# Fitting a three-helix minibinder to YerC/YecD

The starting design was a 93-residue minibinder with three helices, set against the TrpR-like protein YerC/YecD (or possibly one domain of it).

Target sequence: MNDKLKDNQTDLLFAAILSLESIEECYAFFEDISTIAEMKSLAQRFQVALMLRRGHTYADICQVTGVSTATISRVNRCLEYGADGYRMVLDRLEQSGQLPETDDRLDNSHENRRNNH

Starting design: EVDADALLNSGEGLTPAERDAARLQSLQGDLEFIEERLAETQASIRALEAQGATEDSNPRLRYLKRLEPSYKRKRRDVEADIARVRARMRARQ

Structure prediction before any mutation:
């Protein structure tokens, strides 16, 4: 009984999210439904997932995002062993050309770092 | 805060024995994560089916039924990796 009520509310939220048709509409909806801190936290975790997918080190990710190594490890476990939600969305954004270009041009001190990936 | 994941990601300065110990600790965390997610998935499936849900009638049940075997595969893979690391550590003794 309680799970059914939670499922209906969550399904309705997802239907609302699926109805959004632009980034502008996403901003409008999430500015109403969430706090600035909540949005920042979600955006930071997504940036961490992208950097992990691209092979950045935990040190690089900490420096860029300011998140703790515990947060990075949790995101990494979701990326590797989770529900494949990060992988699915990141794959789609990459295929549609919507992912930002990597900004790694200054990482020239260890030219052989690709060997470890 | 320094943990096994951070040590492994840095990579430098670890002996093979130290790397294996950190790897084992990291894999045990992976296994704990997967087992928690699998147990939650299985409990949710049981609850939905007890309410009469079917895959045709319930998108969440359909999703969970696809998710459960994925977690089982990931668990087997991590368990195999744990076994390989433990065998390597034992052989080094």
């Amino acid at each position: 009984m309680n799970d059914k009520l939670k499922d209906n509310q969550t399904d309705l939220l997802f239907a609302a999210i699926l109805s959004l048709e632009s980034i502008e509409e996403c901003y409008a909806f999430f500015e109403d439904i969430s706090t600035i801190a909540e949005m920042k936290s979600l955006a930071q975790r997504f940036q961490v997932a992208l950097m992990l997918r691209r092979g950045h080190t935990y040190a690089d990710i900490c420096q860029v995002t300011g998140v703790s190594t515990a947060t990075i490890s949790r995101v990494n476990r979701c990326l590797e062993y989770g529900a494949d939600g990060y992988r699915m969305v990141l794959d789609r954004l990459e295929q549609s050309g919507q992912l930002p270009e990597t900004d790694d041009r200054l990482d020239n001190s260890h030219e052989n770092r690709r060997n470890n990936h | 805060e320094v943990d096994a994941d951070a040590l492994l990601n840095s990579g430098e300065g670890l002996t093979p024995a130290e790397r294996d110990a950190a790897r084992l600790q990291s894999l045990q965390g992976d296994l704990e994560f997967i087992e928690e997610r699998l147990a939650e998935t299985q409990a949710s499936i049981r609850a939905l089916e007890a309410q009469g849900a079917t895959e045709d009638s319930n998108p969440r049940l359909r999703y969970l039924k696809r998710l459960e075997p994925s977690y089982k595969r990931k668990r087997r893979d991590v368990e195999a990796d744990i076994a390989r690391v433990r065998a390597r550590m034992r052989a080094r003794q």

The binder's first helix lay against target T57, Y58, T69 and S73. Its second crossed target R77 and Y81, while its third ran from target D7 to the loop at G82, A83 and D84. All structures and binding effects described here were computed, not observed in experiments.

Each step made one or more swaps in the binder and was compared with the working design, the best one up to that point.

## Contacts along the three helices

Step 1, D5->S/R60->L/L67->I, was predicted to be severely damaging. Binder D5 had made a hydrogen bond to target S73 and a salt bridge to R77, binder R60 had paired with target D7, and binder L67 had rested on target A83. The variant could not be placed reliably. Removing two charge pairs was a plausible cause, though the three swaps could not be separated.

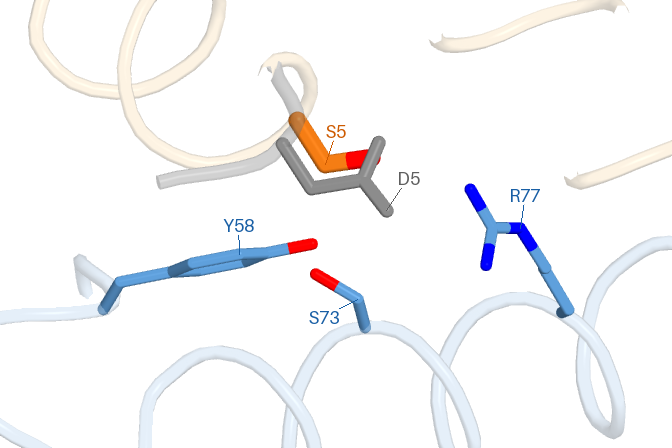
D5->S beside target Y58, S73 and R77, with the old side chain gray, the new one orange and target residues blue. Each close-up shows one of several predicted models, with close polar atoms joined by dashes; the text goes by what most predictions agree on, which may be fewer bonds.

With N9->L/G29->N/F33->Y in step 2, predicted affinity decreased sharply. Binder N9 had donated or accepted a hydrogen bond at the backbone of target Y58, which a leucine side chain cannot do. Binder G29 had grazed target R77, and binder F33 had nestled among target R77, C78, Y81 and G82. Enlarging both may have crowded this patch, but no dependable binding mode emerged.

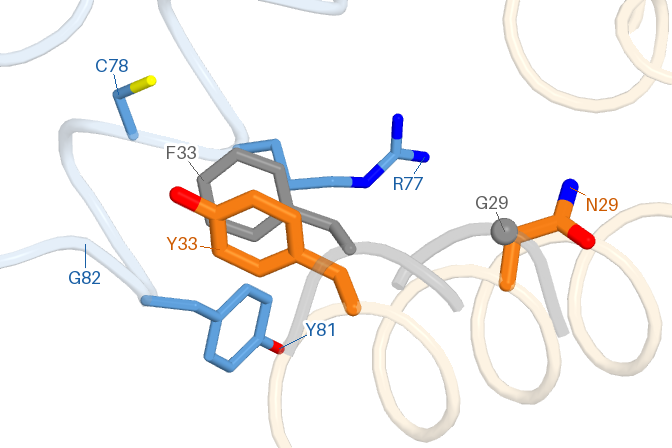
F33->Y and G29->N with target R77, C78, Y81 and G82.

Step 3 tested R60->L alone, and it was computed to be strongly unfavorable. The arginine, on helix 3, had both touched target D7 and offset its charge. The variant's position was uncertain, but leucine probably made a poor neighbor for a carboxylate, having nothing polar to offer it.

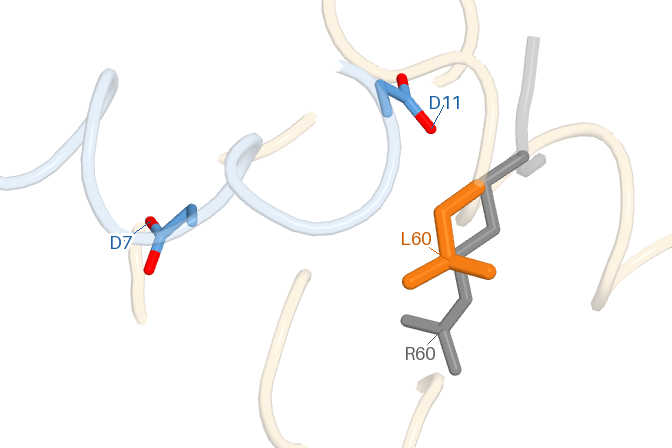
R60->L near target D7 and D11.

Predicted binding was greatly reduced by A6->G/Q51->L/K74->I in step 4. Binder A6 had touched target T69, and Q51 had brushed the target's N-terminus. Binder K74 had lain along target Y81, hydrogen bonded to the G82 backbone and formed a salt bridge with D84. No clear arrangement replaced these contacts. Glycine can also loosen a helix, so the cause remained open.

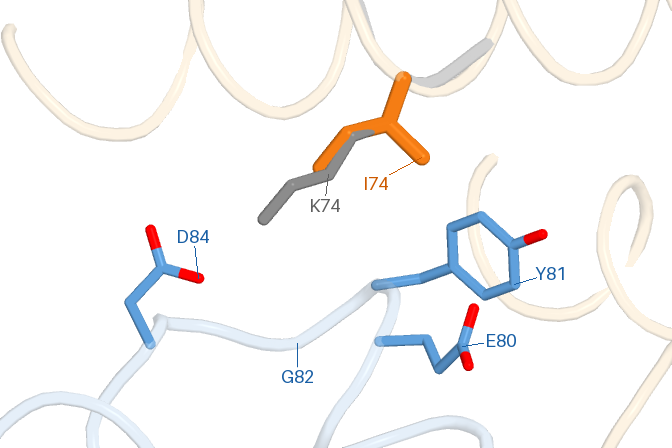
K74->I, overlaid on the earlier design's pose, with target E80, Y81, G82 and D84.

In step 5, F33->Y by itself was predicted to be damaging. Tyrosine adds only a hydroxyl to this helix 2 ring, yet the model no longer settled on a docking position. The site between target R77, C78, Y81 and G82 may have lacked room or a hydrogen bond partner for that group.

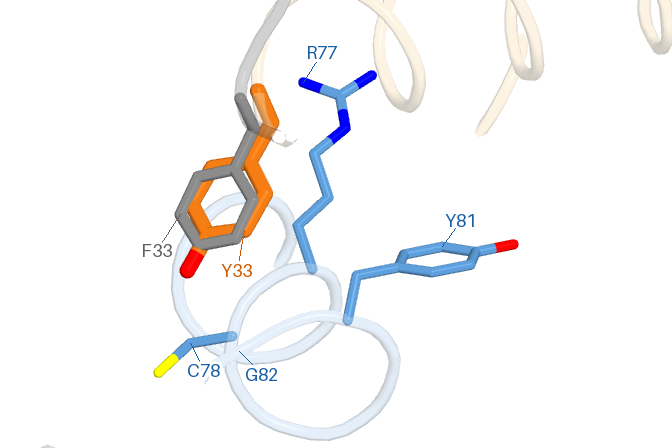
F33->Y among target R77, C78, Y81 and G82.

Step 6 brought F33->L/L48->Q, and predicted affinity decreased steeply. Binder L48 had only skimmed target D7, whereas F33 had been a central contact. Leucine kept position 33 hydrophobic but gave up the broad, flat ring. That seemed the likelier problem, although the swaps came together and the resulting complex was poorly defined.

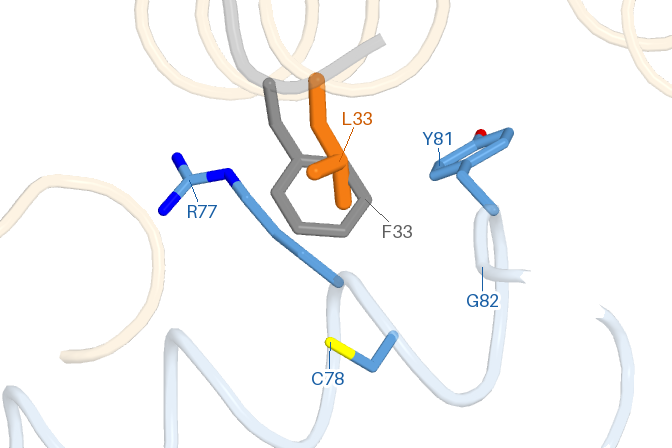
F33->L with target R77, C78, Y81 and G82.

## The loop before helix 3 and the face toward target Y81

For N58->S in step 7, predicted binding was improved. Neither residue made a lasting contact with the target from this binder loop, so the contacts did not explain the gain. Serine may have suited the turn into helix 3. The swap entered the working design.

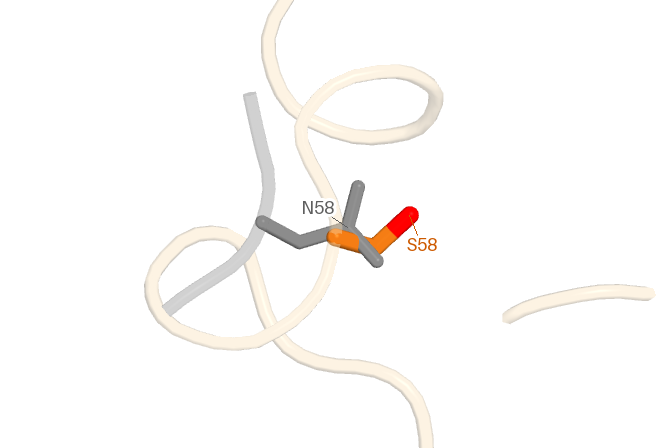
N58->S, with no target residue close enough to draw.

Step 8, S70->H, was computed to be highly unfavorable. The small serine on helix 3 had made only glancing contact with target D84, and the histidine variant had no trustworthy placement. With these binder neighbors, including K74 one turn away, the ring may have lacked space.

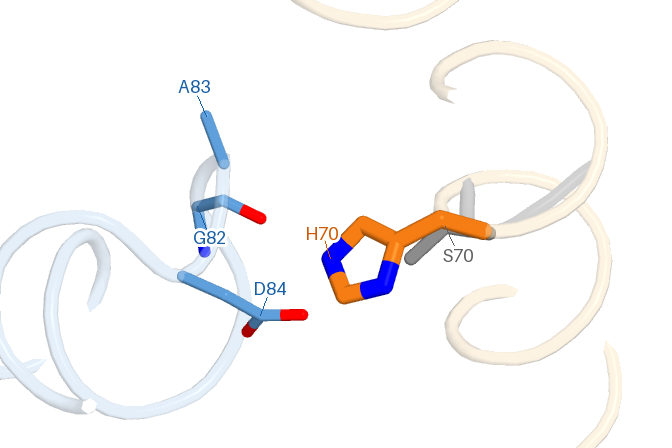
S70->H, superimposed on the earlier design's pose, near target G82, A83 and D84.

Predicted affinity also decreased greatly with K74->L in step 9. Leucine could reproduce neither the lysine's hydrogen bond to target G82 nor its salt bridge to D84, and the binder's position became uncertain. A bulky, branched hydrophobe may simply have fitted badly beside target Y81 and its polar surroundings, which would suit the earlier isoleucine result too.

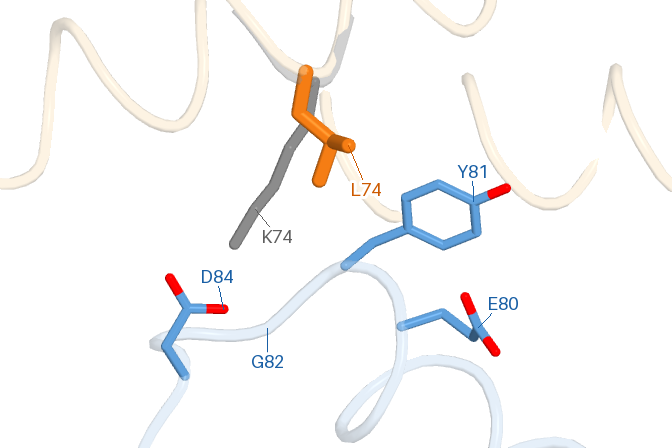
K74->L, laid onto the earlier design's pose, with target E80, Y81, G82 and D84.

## Helix 1 at target Y58, helix 3 and the binder's loops

In step 10, N9->R left predicted binding essentially unchanged. The asparagine had touched target T57 and Y58 and bonded to the Y58 backbone. The longer arginine instead reached the backbones of target L52 and H56, lying against L52, G55 and Y58. Elsewhere, binder A6 met target Y58, and binder F33 and E36 engaged target R74. The new contacts brought no net benefit, so N9 stayed.

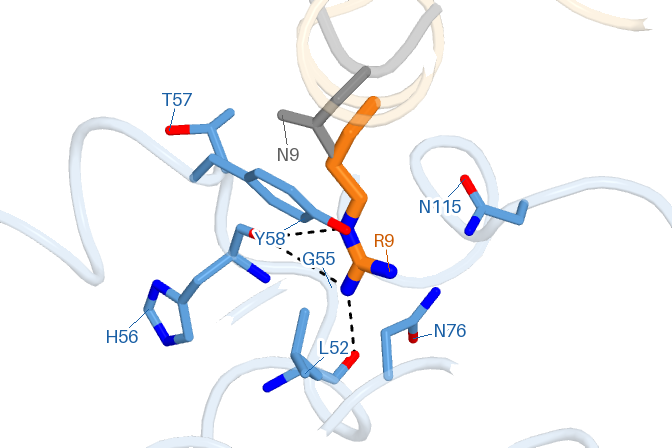
N9->R with target residues including L52, G55, H56, T57 and Y58.

Step 11, N9->D/K74->A, was predicted to be advantageous, and both swaps were kept. Binder D9 preserved the asparagine's contacts, including the hydrogen bond to the target Y58 backbone, where a carboxylate is a good acceptor. Binder A74 only just reached target Y81, so the lysine's polar contacts were dispensable in this combination.

Binder F33 also traded target G82 for R74, and binder E36 formed a salt bridge with that arginine. Both R74 contacts had appeared in step 10 without a gain, however, and neither swap could be credited alone.

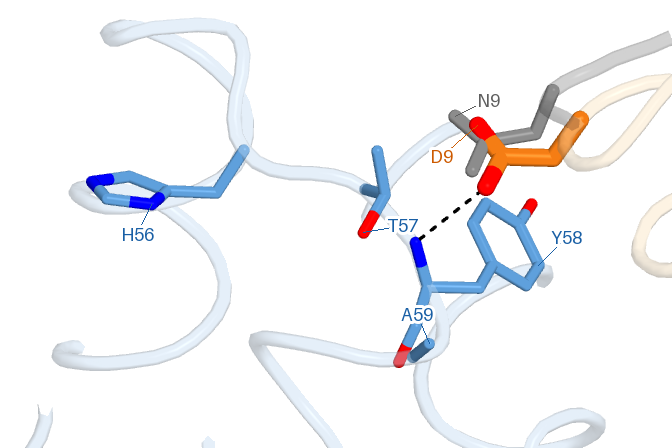
N9->D next to target H56, T57, Y58 and A59.

S44->G/P59->R, in step 12, was predicted to be very damaging. Neither position held a consistent target contact before or after, so the interface offered no explanation. A glycine within helix 2 and the loss of proline at the start of helix 3 might have unsettled the binder's own shape.

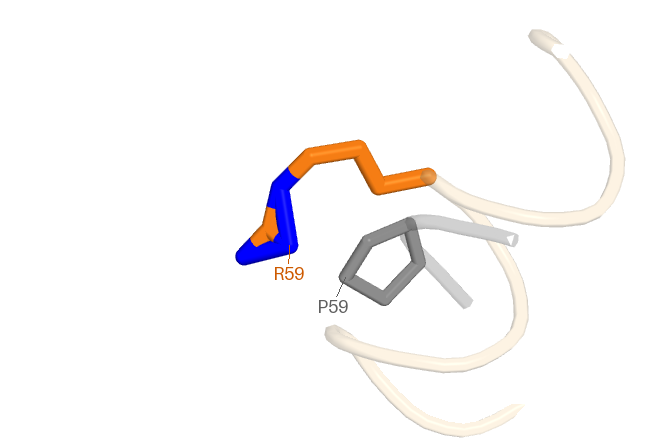
P59->R, with no target residue within drawing range.

Predicted affinity increased in step 13 with Y63->H/L67->F/S70->H, all on helix 3. Binder H63 grazed target A83 as the tyrosine had, while F67 extended the leucine's contact with A83 to D84. Binder H70, replacing a serine that by then had no regular contact, leaned on target Y81 and hydrogen bonded to the backbones of Y81 and G82.

All three were carried forward. The same histidine had been unfavorable in step 8, so context mattered. Perhaps K74->A had cleared space, or the accompanying swaps helped seat the ring.

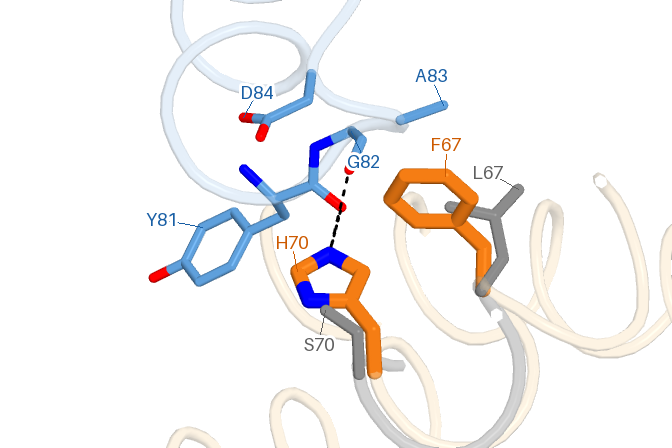
L67->F and S70->H along target Y81, G82, A83 and D84.

Step 14 introduced F33->R/S57->Y, and predicted binding was heavily reduced. Binder S57 sat in a loop with no persistent target contact, while F33 lay against target R74, R77, C78 and Y81. No convincing complex was found. An arginine between two target arginines would likely be repelled, though the loop swap may have contributed.

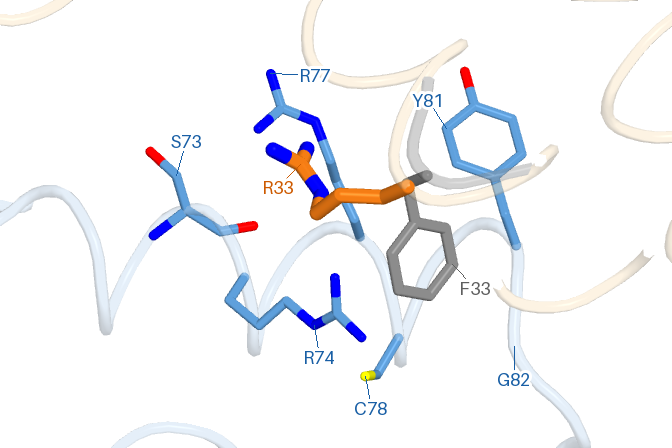
F33->R, overlaid on the earlier design's pose, with target S73, R74, R77, C78, Y81 and G82.

## The patches at target D7 and R77

E12->I/R60->H in step 15 was computed to be favorable and joined the working design. Binder position 12, in a loop, had no stable target contact either way. Binder H60 stayed against target D7 but lost the arginine's salt bridge. Set beside step 3, this suggested that a polar side chain could serve here without a charge pair. The contacts did not reveal which swap produced the gain.

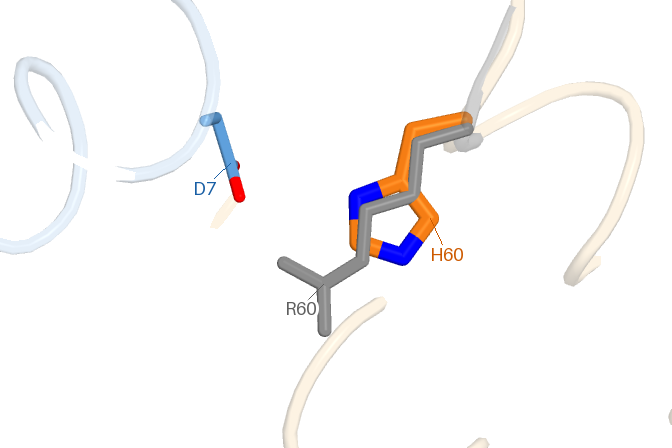
R60->H beside target D7.

With D5->L/Q51->L/P59->I in step 16, predicted affinity decreased markedly. Binder L5 still touched target Y58 and S73, but the hydrogen bond to S73 and salt bridge to R77 were gone. Binder L51 shifted from target K4 to D3, and I59 skimmed target D11 as proline had. The binder's own D3 moved its hydrogen bond from target T69 to S73. Losing the carboxylate at position 5 was a likely, though unproven, cause.

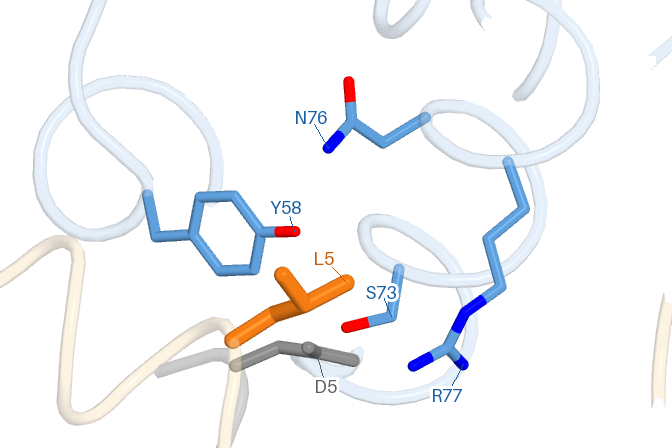
D5->L with target Y58, S73, N76 and R77.

Step 17, D30->Y/Q51->D/V78->M, was predicted to be unfavorable. Binder D30 had bridged to target R77 and hydrogen bonded to Y81, despite the nearby negative charge of E80. Tyrosine touched all three and bonded to target N76, but gave up both original bonds. Binder S26 also lost its backbone hydrogen bond to target R77.

Binder D51 gained hydrogen bonds to the backbone of target M1, D3 and K4 while approaching the like charge of D3, and binder M78 kept the valine's contact with target Y81. The additions apparently did not make up for the weaker hold on R77.

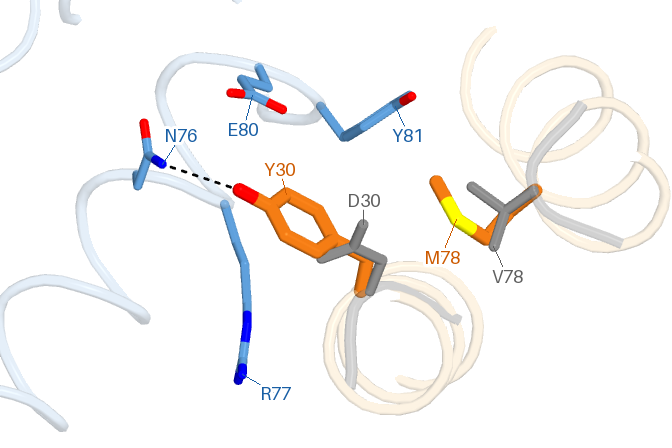
D30->Y and V78->M near target N76, R77, E80 and Y81.

Predicted binding was much reduced by G29->E/H60->M/F67->A in step 18. Binder E29 turned a faint contact with target R77 into a salt bridge. However, binder M60 let go of target D7, A67 no longer reached target A83, and H70 stopped resting on target Y81. Those losses along helix 3 probably outweighed the new charge pair.

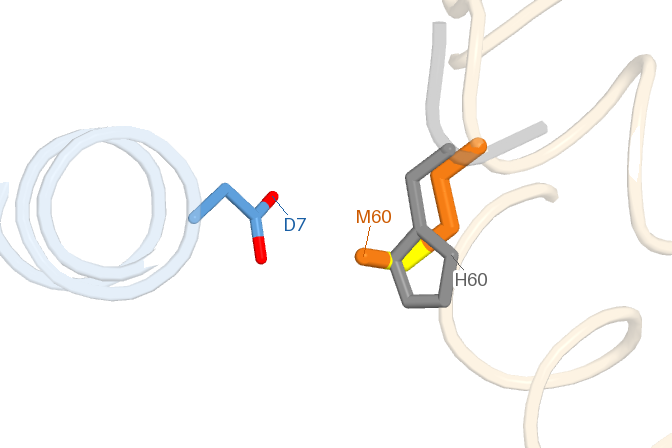
H60->M near target D7.

In step 19, D3->E/D5->E/D30->G was computed to be strongly unfavorable. Binder E3 lost the aspartate's hydrogen bond to target T69. Binder E5 still touched target Y58 but engaged neither S73 nor R77, suggesting that length mattered as well as charge. Binder G30 hardly reached target R77 or Y81, and contacts from binder A6, S26 and H70 fell away too. Both salt bridges to R77 had disappeared at once.

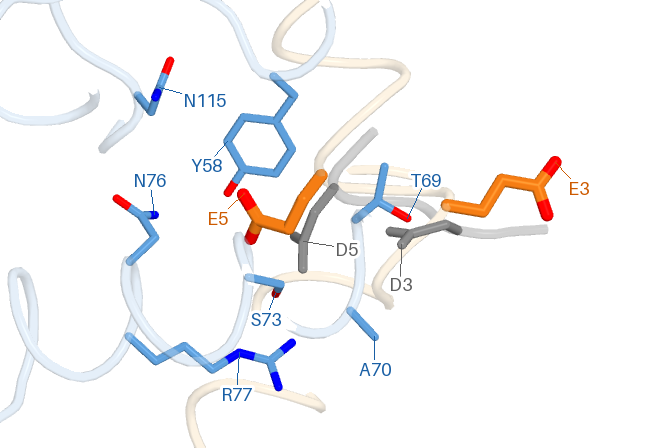
D5->E and D3->E with target residues including Y58, T69, S73 and R77.

## The resulting interface

The best design overall came from step 15 and carried N9->D/E12->I/N58->S/R60->H/Y63->H/L67->F/S70->H/K74->A. Its predicted binding was greatly improved over the start, and its interface was modelled with confidence.

Final design: EVDADALLDSGIGLTPAERDAARLQSLQGDLEFIEERLAETQASIRALEAQGATEDSSPHLRHLKRFEPHYKRARRDVEADIARVRARMRARQ

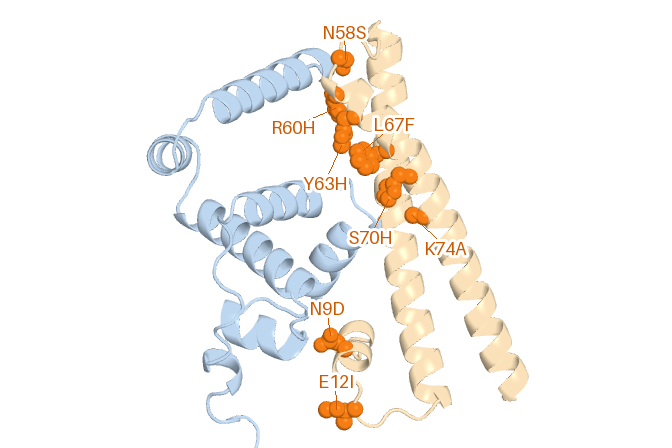
The whole final complex, with the target pale blue, the binder pale orange and side chains that differ from the start as orange spheres.

The predictions favored a binder centered on target R77 and Y81. Short carboxylates at binder positions 5 and 30 paired with R77 while hydrogen bonding to target S73 and Y81, respectively. Phenylalanine was preferred at binder 33, and binder I34, H70, A74 and V78 completed the cover over target Y81. Binder E36 supplied a partner for target R74.

At the edges, the models favored a polar residue at binder 9 that could bond to the target's backbone, and histidine or arginine at binder 60 against target D7. Along the target's G82 to D84 loop, they favored F67 and H70 in a design that also had the small A74. Most of these preferences came from combined swaps and may depend on their neighbors.

The clearest things to avoid, each predicted to be damaging alone, were tyrosine at binder 33, leucine at 60 or 74, and histidine at 70 in its original surroundings. Combined swaps also argued against altering binder D5 or D30, or giving up established contacts for new ones at the rim.